# Mutational analysis of a nanobody against a bacterial nucleotidyltransferase domain protein

The target was a bacterial polymerase beta nucleotidyltransferase domain-containing protein.

Target sequence: MRIELIDKIKKVLSENEHIIFAYLFGSFMKSEIYNDIDIAVYCNEPLENPFEVTSDLKMALSEATGLYPDFFDITLINYSLKSDRADSLLILYEIFNGFLLLDRNPHLRTSLIEKISLQLREIEGILKEVFA

Starting nanobody, numbered sequentially along the chain: QVKLEESGGGSVQTGGSLRLTCAASGRTLSNYAVGWFRQAPGKEREFVSGIDWDGSSTGYADSVKGRFTISRDNAKNTVDLQMNSLKPEDTAIYYCAAVDIPYGLSFSGSYAYWGQGTQVTVSS

This is the structural model for those sequences.
Amino acid sequence: MRIELIDKIKKVLSENEHIIFAYLFGSFMKSEIYNDIDIAVYCNEPLENPFEVTSDLKMALSEATGLYPDFFDITLINYSLKSDRADSLLILYEIFNGFLLLDRNPHLRTSLIEKISLQLREIEGILKEVFA
Amino acid sequence: QVKLEESGGGSVQTGGSLRLTCAASGRTLSNYAVGWFRQAPGKEREFVSGIDWDGSSTGYADSVKGRFTISRDNAKNTVDLQMNSLKPEDTAIYYCAAVDIPYGLSFSGSYAYWGQGTQVTVSS
């Protein structure tokens, strides 16, 4: 049941040539009862049609799964990476600790994970000094 | 927290034009991507148009390409949707929504802000 749904999601993602890697994250990974499905995608640069890519992806997922388009929440990782804000680091941490759905460039993906991990450890070090 | 209010809706005949405005208060839209969505009776809400925080990327549903133009004015804290060559099929409640950059166009997510909607009616 969940495995069949995940397989459908993977197939839709693999058919989109813009997507370099993708993760499943959020409440679907943590609960048998879920109100939405959170999918994070990283697309090839430059981002030419990000609104159309995300909208078309929701429609393709809806067609493949029978779920309504708004049941899918698509996070475009490319935008999350443009911000050095603490909240962007937290969402990226959650995404990268999710379930890997597709990976067309493992070197790029692991390089991004290492960058985010380093930034998170720097913040952790500052907090330990302030509160020690 | 961002509060959004749509205006500019109304009734118009086929071929007419309307300009919708999404006005924000509470916070500036300068760090937000904004999308316009619409929902006709008995139908699912659908994407109409979107614009990123600095206006460098815009997107349009195929059904409105060439007829609708999205623009933003960060000084006025507004995003507009110019709707030309309107058709009866464009009749719907139009909603604007805003998403902060870190959440990457996640309009269906819990960090998106939505307006209350404005009715657009196109008569034949």
């Amino acid at each position: 049941m969940r495995i069949e749904l995940i397989d459908k999601i993977k197939k839709v993602l693999s058919e989109n040539e813009h997507i370099i890697f993708a993760y499943l994250f959020g409440s679907f990974m943590k609960s048998e009862i879920y109100n939405d499905i959170d999918i994070a995608v990283y697309c090839n640069e430059p981002l030419e049609n990000p609104f159309e890519v995300t909208s078309d992806l929701k429609m393709a997922l809806s067609e493949a799964t029978g779920l309504y388009p708004d049941f899918f929440d698509i996070t475009l990782i490319n935008y999350s990476l443009k911000s050095d804000r603490a909240d962007s680091l937290l969402i990226l941490y959650e995404i990268f600790n999710g379930f890997l759905l597709l990976d067309r460039n493992p070197h790029l993906r692991t390089s991004l994970i290492e960058k985010i991990s380093l930034q998170l450890r720097e913040i952790e070090g500052i907090l330990k000094e302030v509160f020690a | 927290q961002v509060k959004l209010e749509e205006s500019g809706g109304g009734s118009v005949q086929t071929g007419g034009s309307l300009r919708l405005t999404c006005a924000a208060s509470g916070r500036t839209l300068s760090n937000y991507a904004v999308g316009w969505f619409r929902q006709a009776p008995g139908k699912e809400r659908e994407f109409v148009s979107g614009i990123d925080w600095d206006g460098s990327s815009t997107g349009y549903a195929d059904s409105v390409k060439g007829r609708f133009t999205i623009s933003r004015d960060n000084a006025k804290n507004t995003v507009d949707l110019q709707m030309n060559s309107l058709k009866p099929e464009d009749t719907a409640i139009y909603y604007c929504a805003a998403v902060d950059i870190p959440y990457g166009l996640s309009f269906s997510g819990s960090y998106a802000y939505w307006g209350q909607g404005t009715q657009v009616t196109v008569s034949s």

All structures were computed, and the effect of each mutation was inferred from those predictions rather than measured.

## W53Y

Predicted engagement of the target intensified with W53Y, and this mutant became the incumbent. In CDR2, tryptophan had rested against target Y79 and K82, whereas tyrosine kept only Y79. Elsewhere, binder S108 gained a hydrogen bond to target D70. The smaller ring may have fitted better beside Y79, and the K82 contact appeared dispensable.

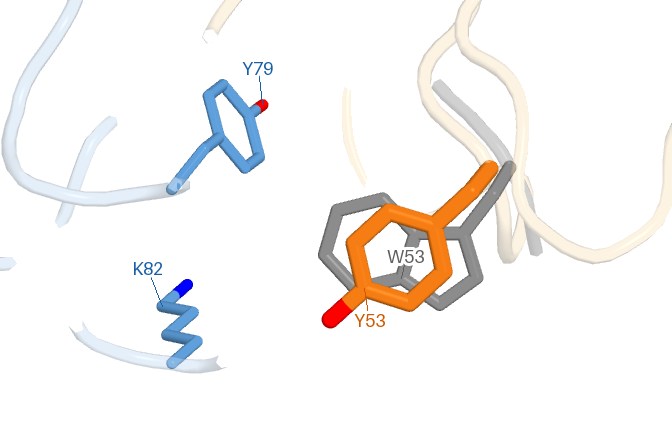
W53Y beside target Y79 and K82, with the old side chain in gray, the new one in orange and target residues in blue. The close-ups each come from a single predicted structure, whose polar contacts are dashed; a bond that most other predictions lack is treated as absent in the text.

## S106M

Judged against the incumbent, S106M conferred greatly diminished predicted binding. This CDR3 serine had formed a hydrogen bond with D73 on a target strand, and the mutant could not be placed reliably. Methionine has no hydroxyl to offer a carboxylate, and its length may also have crowded the strand.

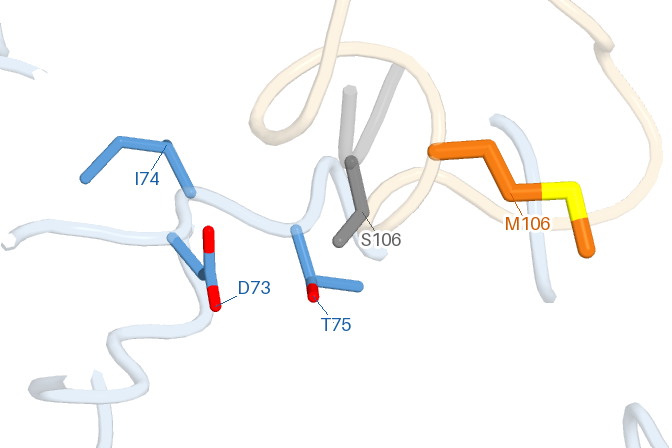
S106M with target D73, I74 and T75.

## L105Y

With L105Y, the modelled complex seemed far more loosely bound. The CDR3 leucine had nestled among target P50, F51, L76 and Y79, a largely hydrophobic patch, and tyrosine lost L76. Binder D52 also lost its packing against target F51 and Y79, as did binder F47 against target S55. A new hydrogen bond from the binder's T58 backbone to target N49 evidently did not compensate.

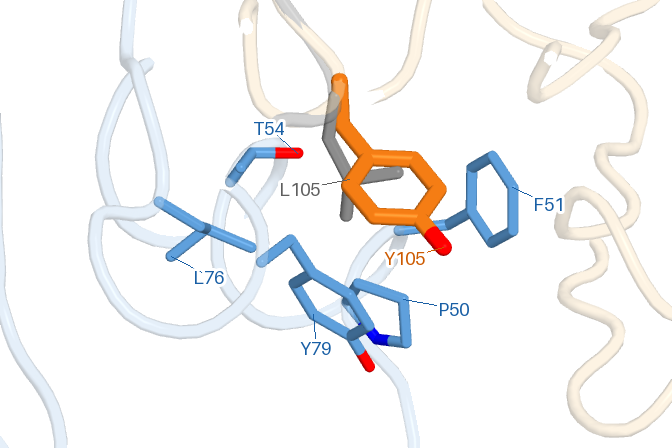
L105Y among target P50, F51, L76 and Y79.

## S108W

Incorporating S108W reduced predicted affinity. This CDR3 serine had made hydrogen bonds to target K58 and D70, while tryptophan merely lay against K58. The salt bridge between binder R45 and target D70 also disappeared. A small hydroxyl probably suited this charged surface better than a bulky ring.

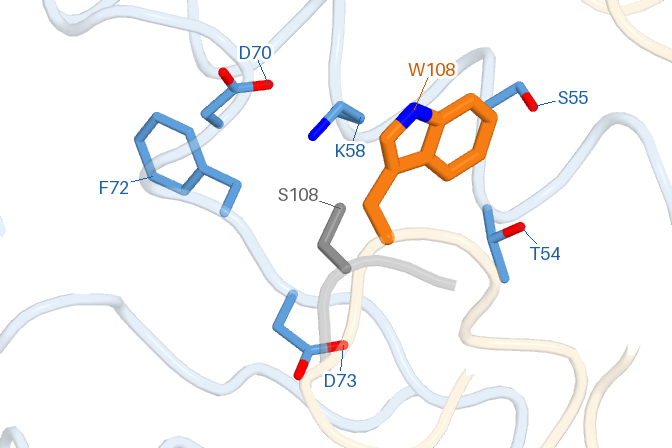
S108W near target K58, D70, F72 and D73.

## L105F

L105F was expected to weaken the complex severely. Phenylalanine retained leucine's contacts with target P50, F51, L76 and Y79, but the surroundings changed as they had with tyrosine: binder D52 and F47 lost packing, and binder T58 gained its bond to target N49. This suggested that the ring itself, with or without a hydroxyl, disturbed the neighbouring interface.

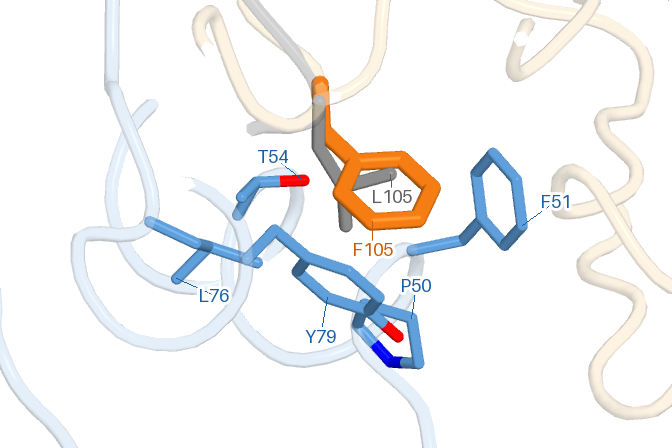
L105F among target P50, F51, L76 and Y79.

## Y103G

Under Y103G, predicted affinity went up, and the mutant, which also carried W53Y, became the incumbent. The CDR3 tyrosine had only grazed target T75 and D87, and glycine still brushed T75. Binder S108 gained a hydrogen bond to target D73, although binder R45, F47 and Y60 lost their respective contacts with target D70, S55 and E52. These contacts did not readily explain the gain; glycine may have let the loop settle more comfortably.

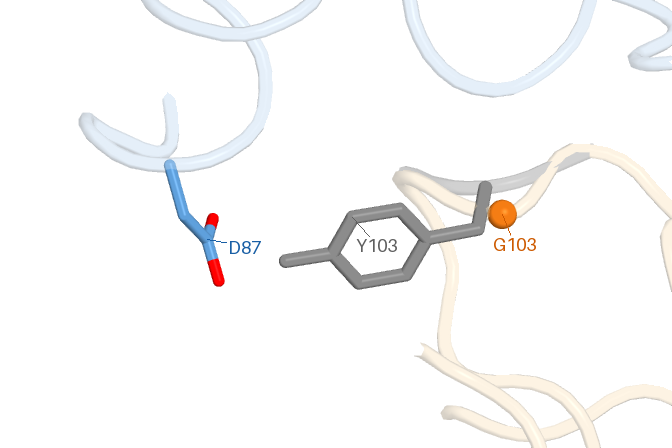
Y103G beside target D87.

## L105T

Predicted engagement of the target waned sharply with L105T. Leucine had filled the patch formed by target P50, F51, L76 and Y79, but no dependable binding arrangement emerged for threonine. Being shorter and more polar, it probably covered that surface poorly, so removing bulk served no better than adding it.

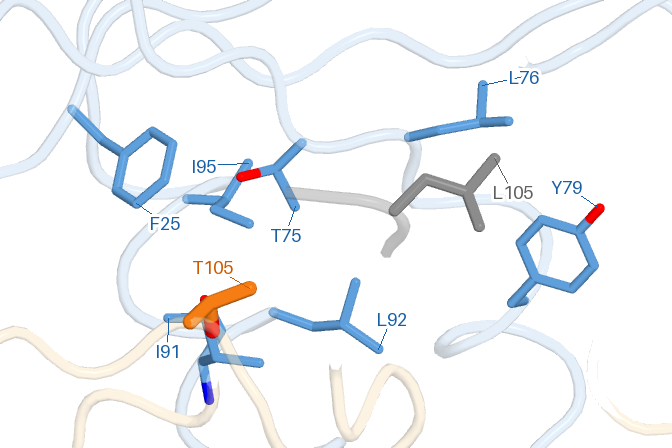
L105T, superimposed on the earlier design's pose, with target residues including T75, L76 and Y79.

## L105Y in the Y103G background

Relative to the new incumbent, L105Y again conferred greatly diminished predicted binding. This time the mutant's position was too uncertain to show whether any of leucine's hydrophobic contacts survived. Whatever freedom binder G103 gave the loop, it apparently did not make room for tyrosine.

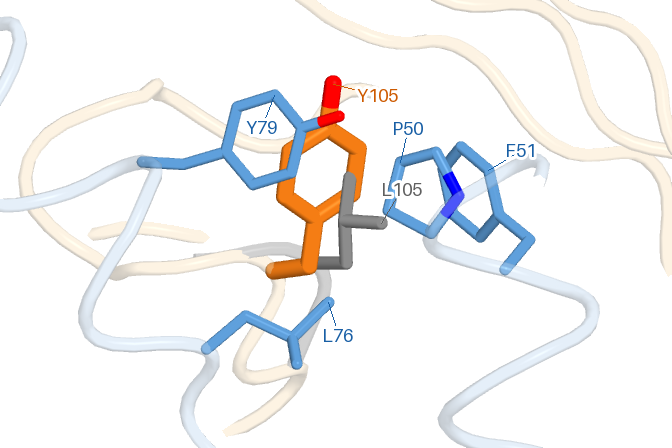
L105Y with target P50, F51, L76 and Y79.

## P102A

With P102A, the computed complex seemed more loosely bound. The CDR3 proline had pressed against target D87 and S88; alanine kept S88 and made a backbone hydrogen bond to target S80. Binder I101 gained packing against target Y79 and K82, and binder Y111 a hydrogen bond to the target's D87 backbone. Proline's packing, or its restraint of the loop, was presumably worth more than these additions.

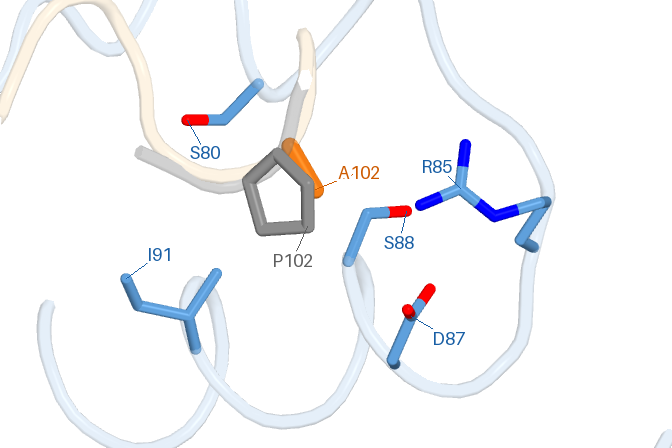
P102A near target S80, R85, D87 and S88.

## S106R

Introducing S106R was predicted to reduce affinity drastically. Arginine could in principle have replaced serine's hydrogen bond to target D73 with a salt bridge, but the mutant adopted no well-defined position. A complementary charge was probably of little use on a side chain too long for the site.

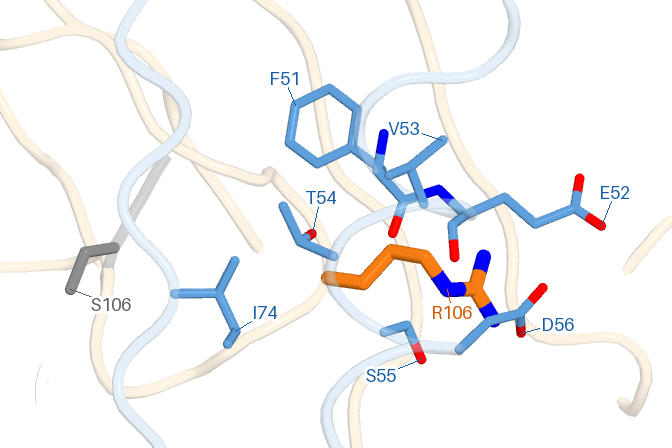
S106R, laid onto the earlier design's pose, with target residues including F51, T54, S55 and I74.

## S106V

S106V was expected to weaken the complex greatly, and its binding geometry remained unresolved. Valine is much closer to serine in size, but its branched, nonpolar side chain cannot donate a hydrogen bond to target D73. Excess length alone therefore seemed insufficient to explain the sensitivity of this position.

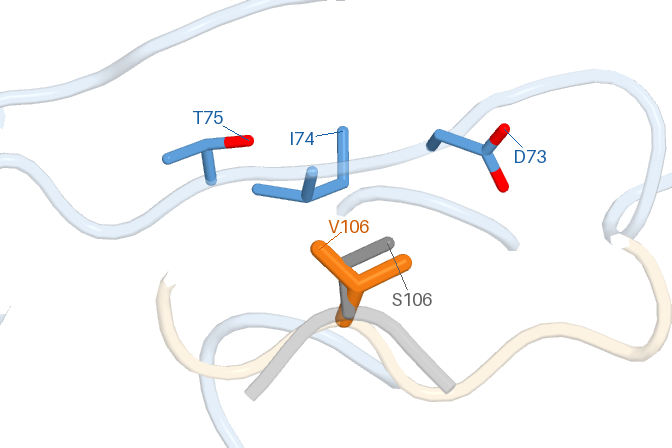
S106V with target D73, I74 and T75.

## Y53W

Under the reversion Y53W, computed affinity went down steeply. Tryptophan kept target Y79 and regained K82, while binder E44 picked up target Y68 and the binder's P102 backbone bonded to target S80. However, binder D52 lost its hydrogen bond to target Y79 and its packing against both Y79 and F51. With G103 present, tyrosine's advantage may thus have lain in letting its neighbour reach the target.

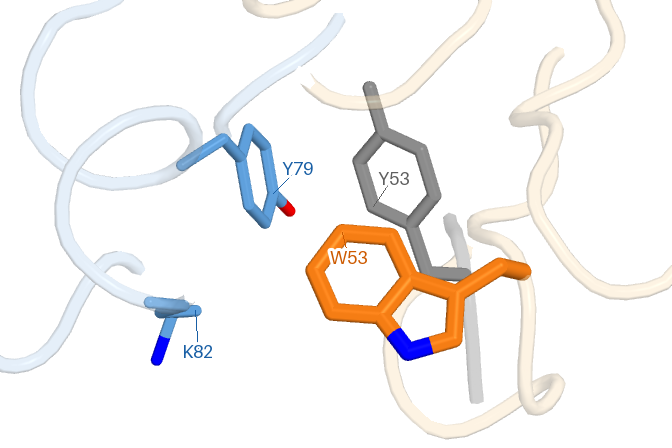
Y53W beside target Y79 and K82.

## S106P

Modelled engagement of the target fell away markedly with S106P, and no trustworthy placement was obtained. Proline removed the hydroxyl that had bonded to target D73, as had every other replacement here. Its ring may additionally have forced an unsuitable backbone shape on CDR3.

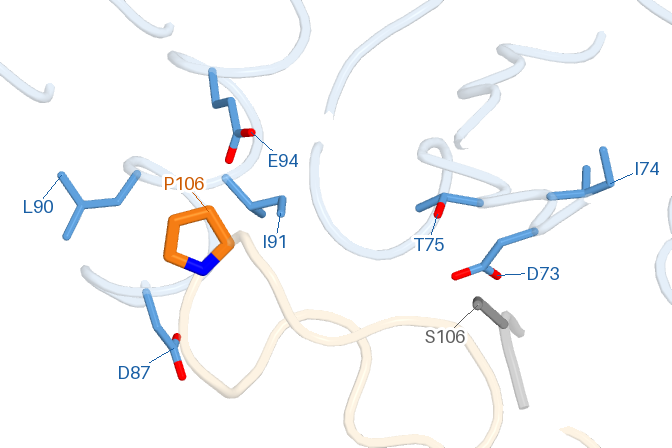
S106P, superimposed on the earlier design's pose, with target residues including D73, I74 and T75.

## Y111F

Compared with the incumbent, Y111F conferred essentially no change in predicted binding and was not retained. This CDR3 tyrosine had only skimmed target D87 and I91, and phenylalanine made no persistent contact. The hydroxyl appeared to contribute little at the edge of the interface.

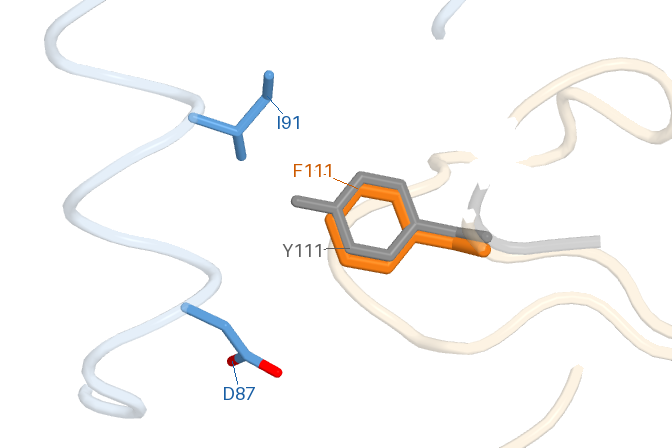
Y111F near target D87 and I91.

## S108I

With S108I, the predicted complex seemed far more loosely bound. The incumbent's serine had formed a hydrogen bond to target D73, whereas the mutant could not be positioned with any certainty. Like tryptophan, isoleucine probably put too much nonpolar bulk against a charged surface.

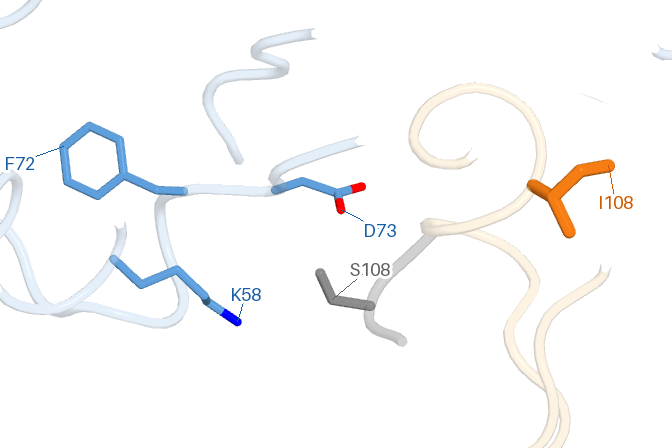
S108I, laid onto the earlier design's pose, with target K58, F72 and D73.

## W53Y with Y103G

The best design overall carried W53Y and Y103G. It was predicted to bind far better than the starting nanobody, and its interface was modelled with confidence.

Final sequence: QVKLEESGGGSVQTGGSLRLTCAASGRTLSNYAVGWFRQAPGKEREFVSGIDYDGSSTGYADSVKGRFTISRDNAKNTVDLQMNSLKPEDTAIYYCAAVDIPGGLSFSGSYAYWGQGTQVTVSS

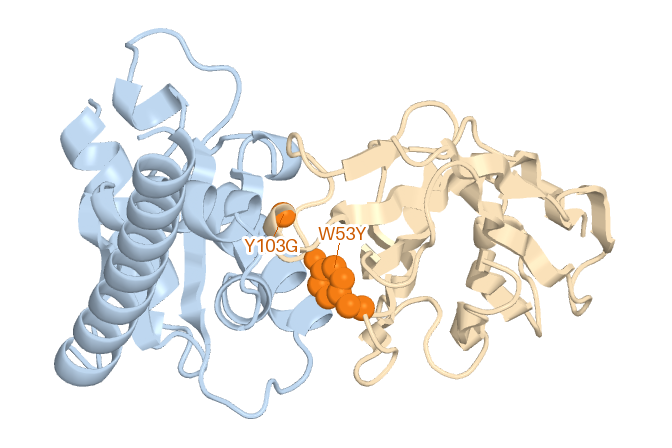
The whole final complex, with the target in pale blue, the binder in pale orange and the W53Y and Y103G sites as orange spheres.

The predictions favored a binder whose CDR3 met both a hydrophobic patch and an adjoining acidic site. Binder L105 covered target P50, F51, L76 and Y79, where a medium-sized aliphatic side chain fared best. Binder S106 and S108 each offered a small hydroxyl to target D73. Earlier in the loop, proline was preferred at 102 and glycine at 103, while in CDR2 tyrosine at 53 was preferred against target Y79.

Other contacts were modelled but never tested by mutation. Binder G104 paired backbone to backbone with target L76, the binder's aromatic F47 and F107 lay against target F51, binder D52 bonded to target Y79, and binder D100 formed a salt bridge with target R85.

On the binder, the predictions disfavored aromatic rings or threonine at 105, larger side chains lacking a hydroxyl at 106 and 108, alanine at 102 and tryptophan at 53. They rewarded close fit at these positions more consistently than added bulk or extra contacts elsewhere.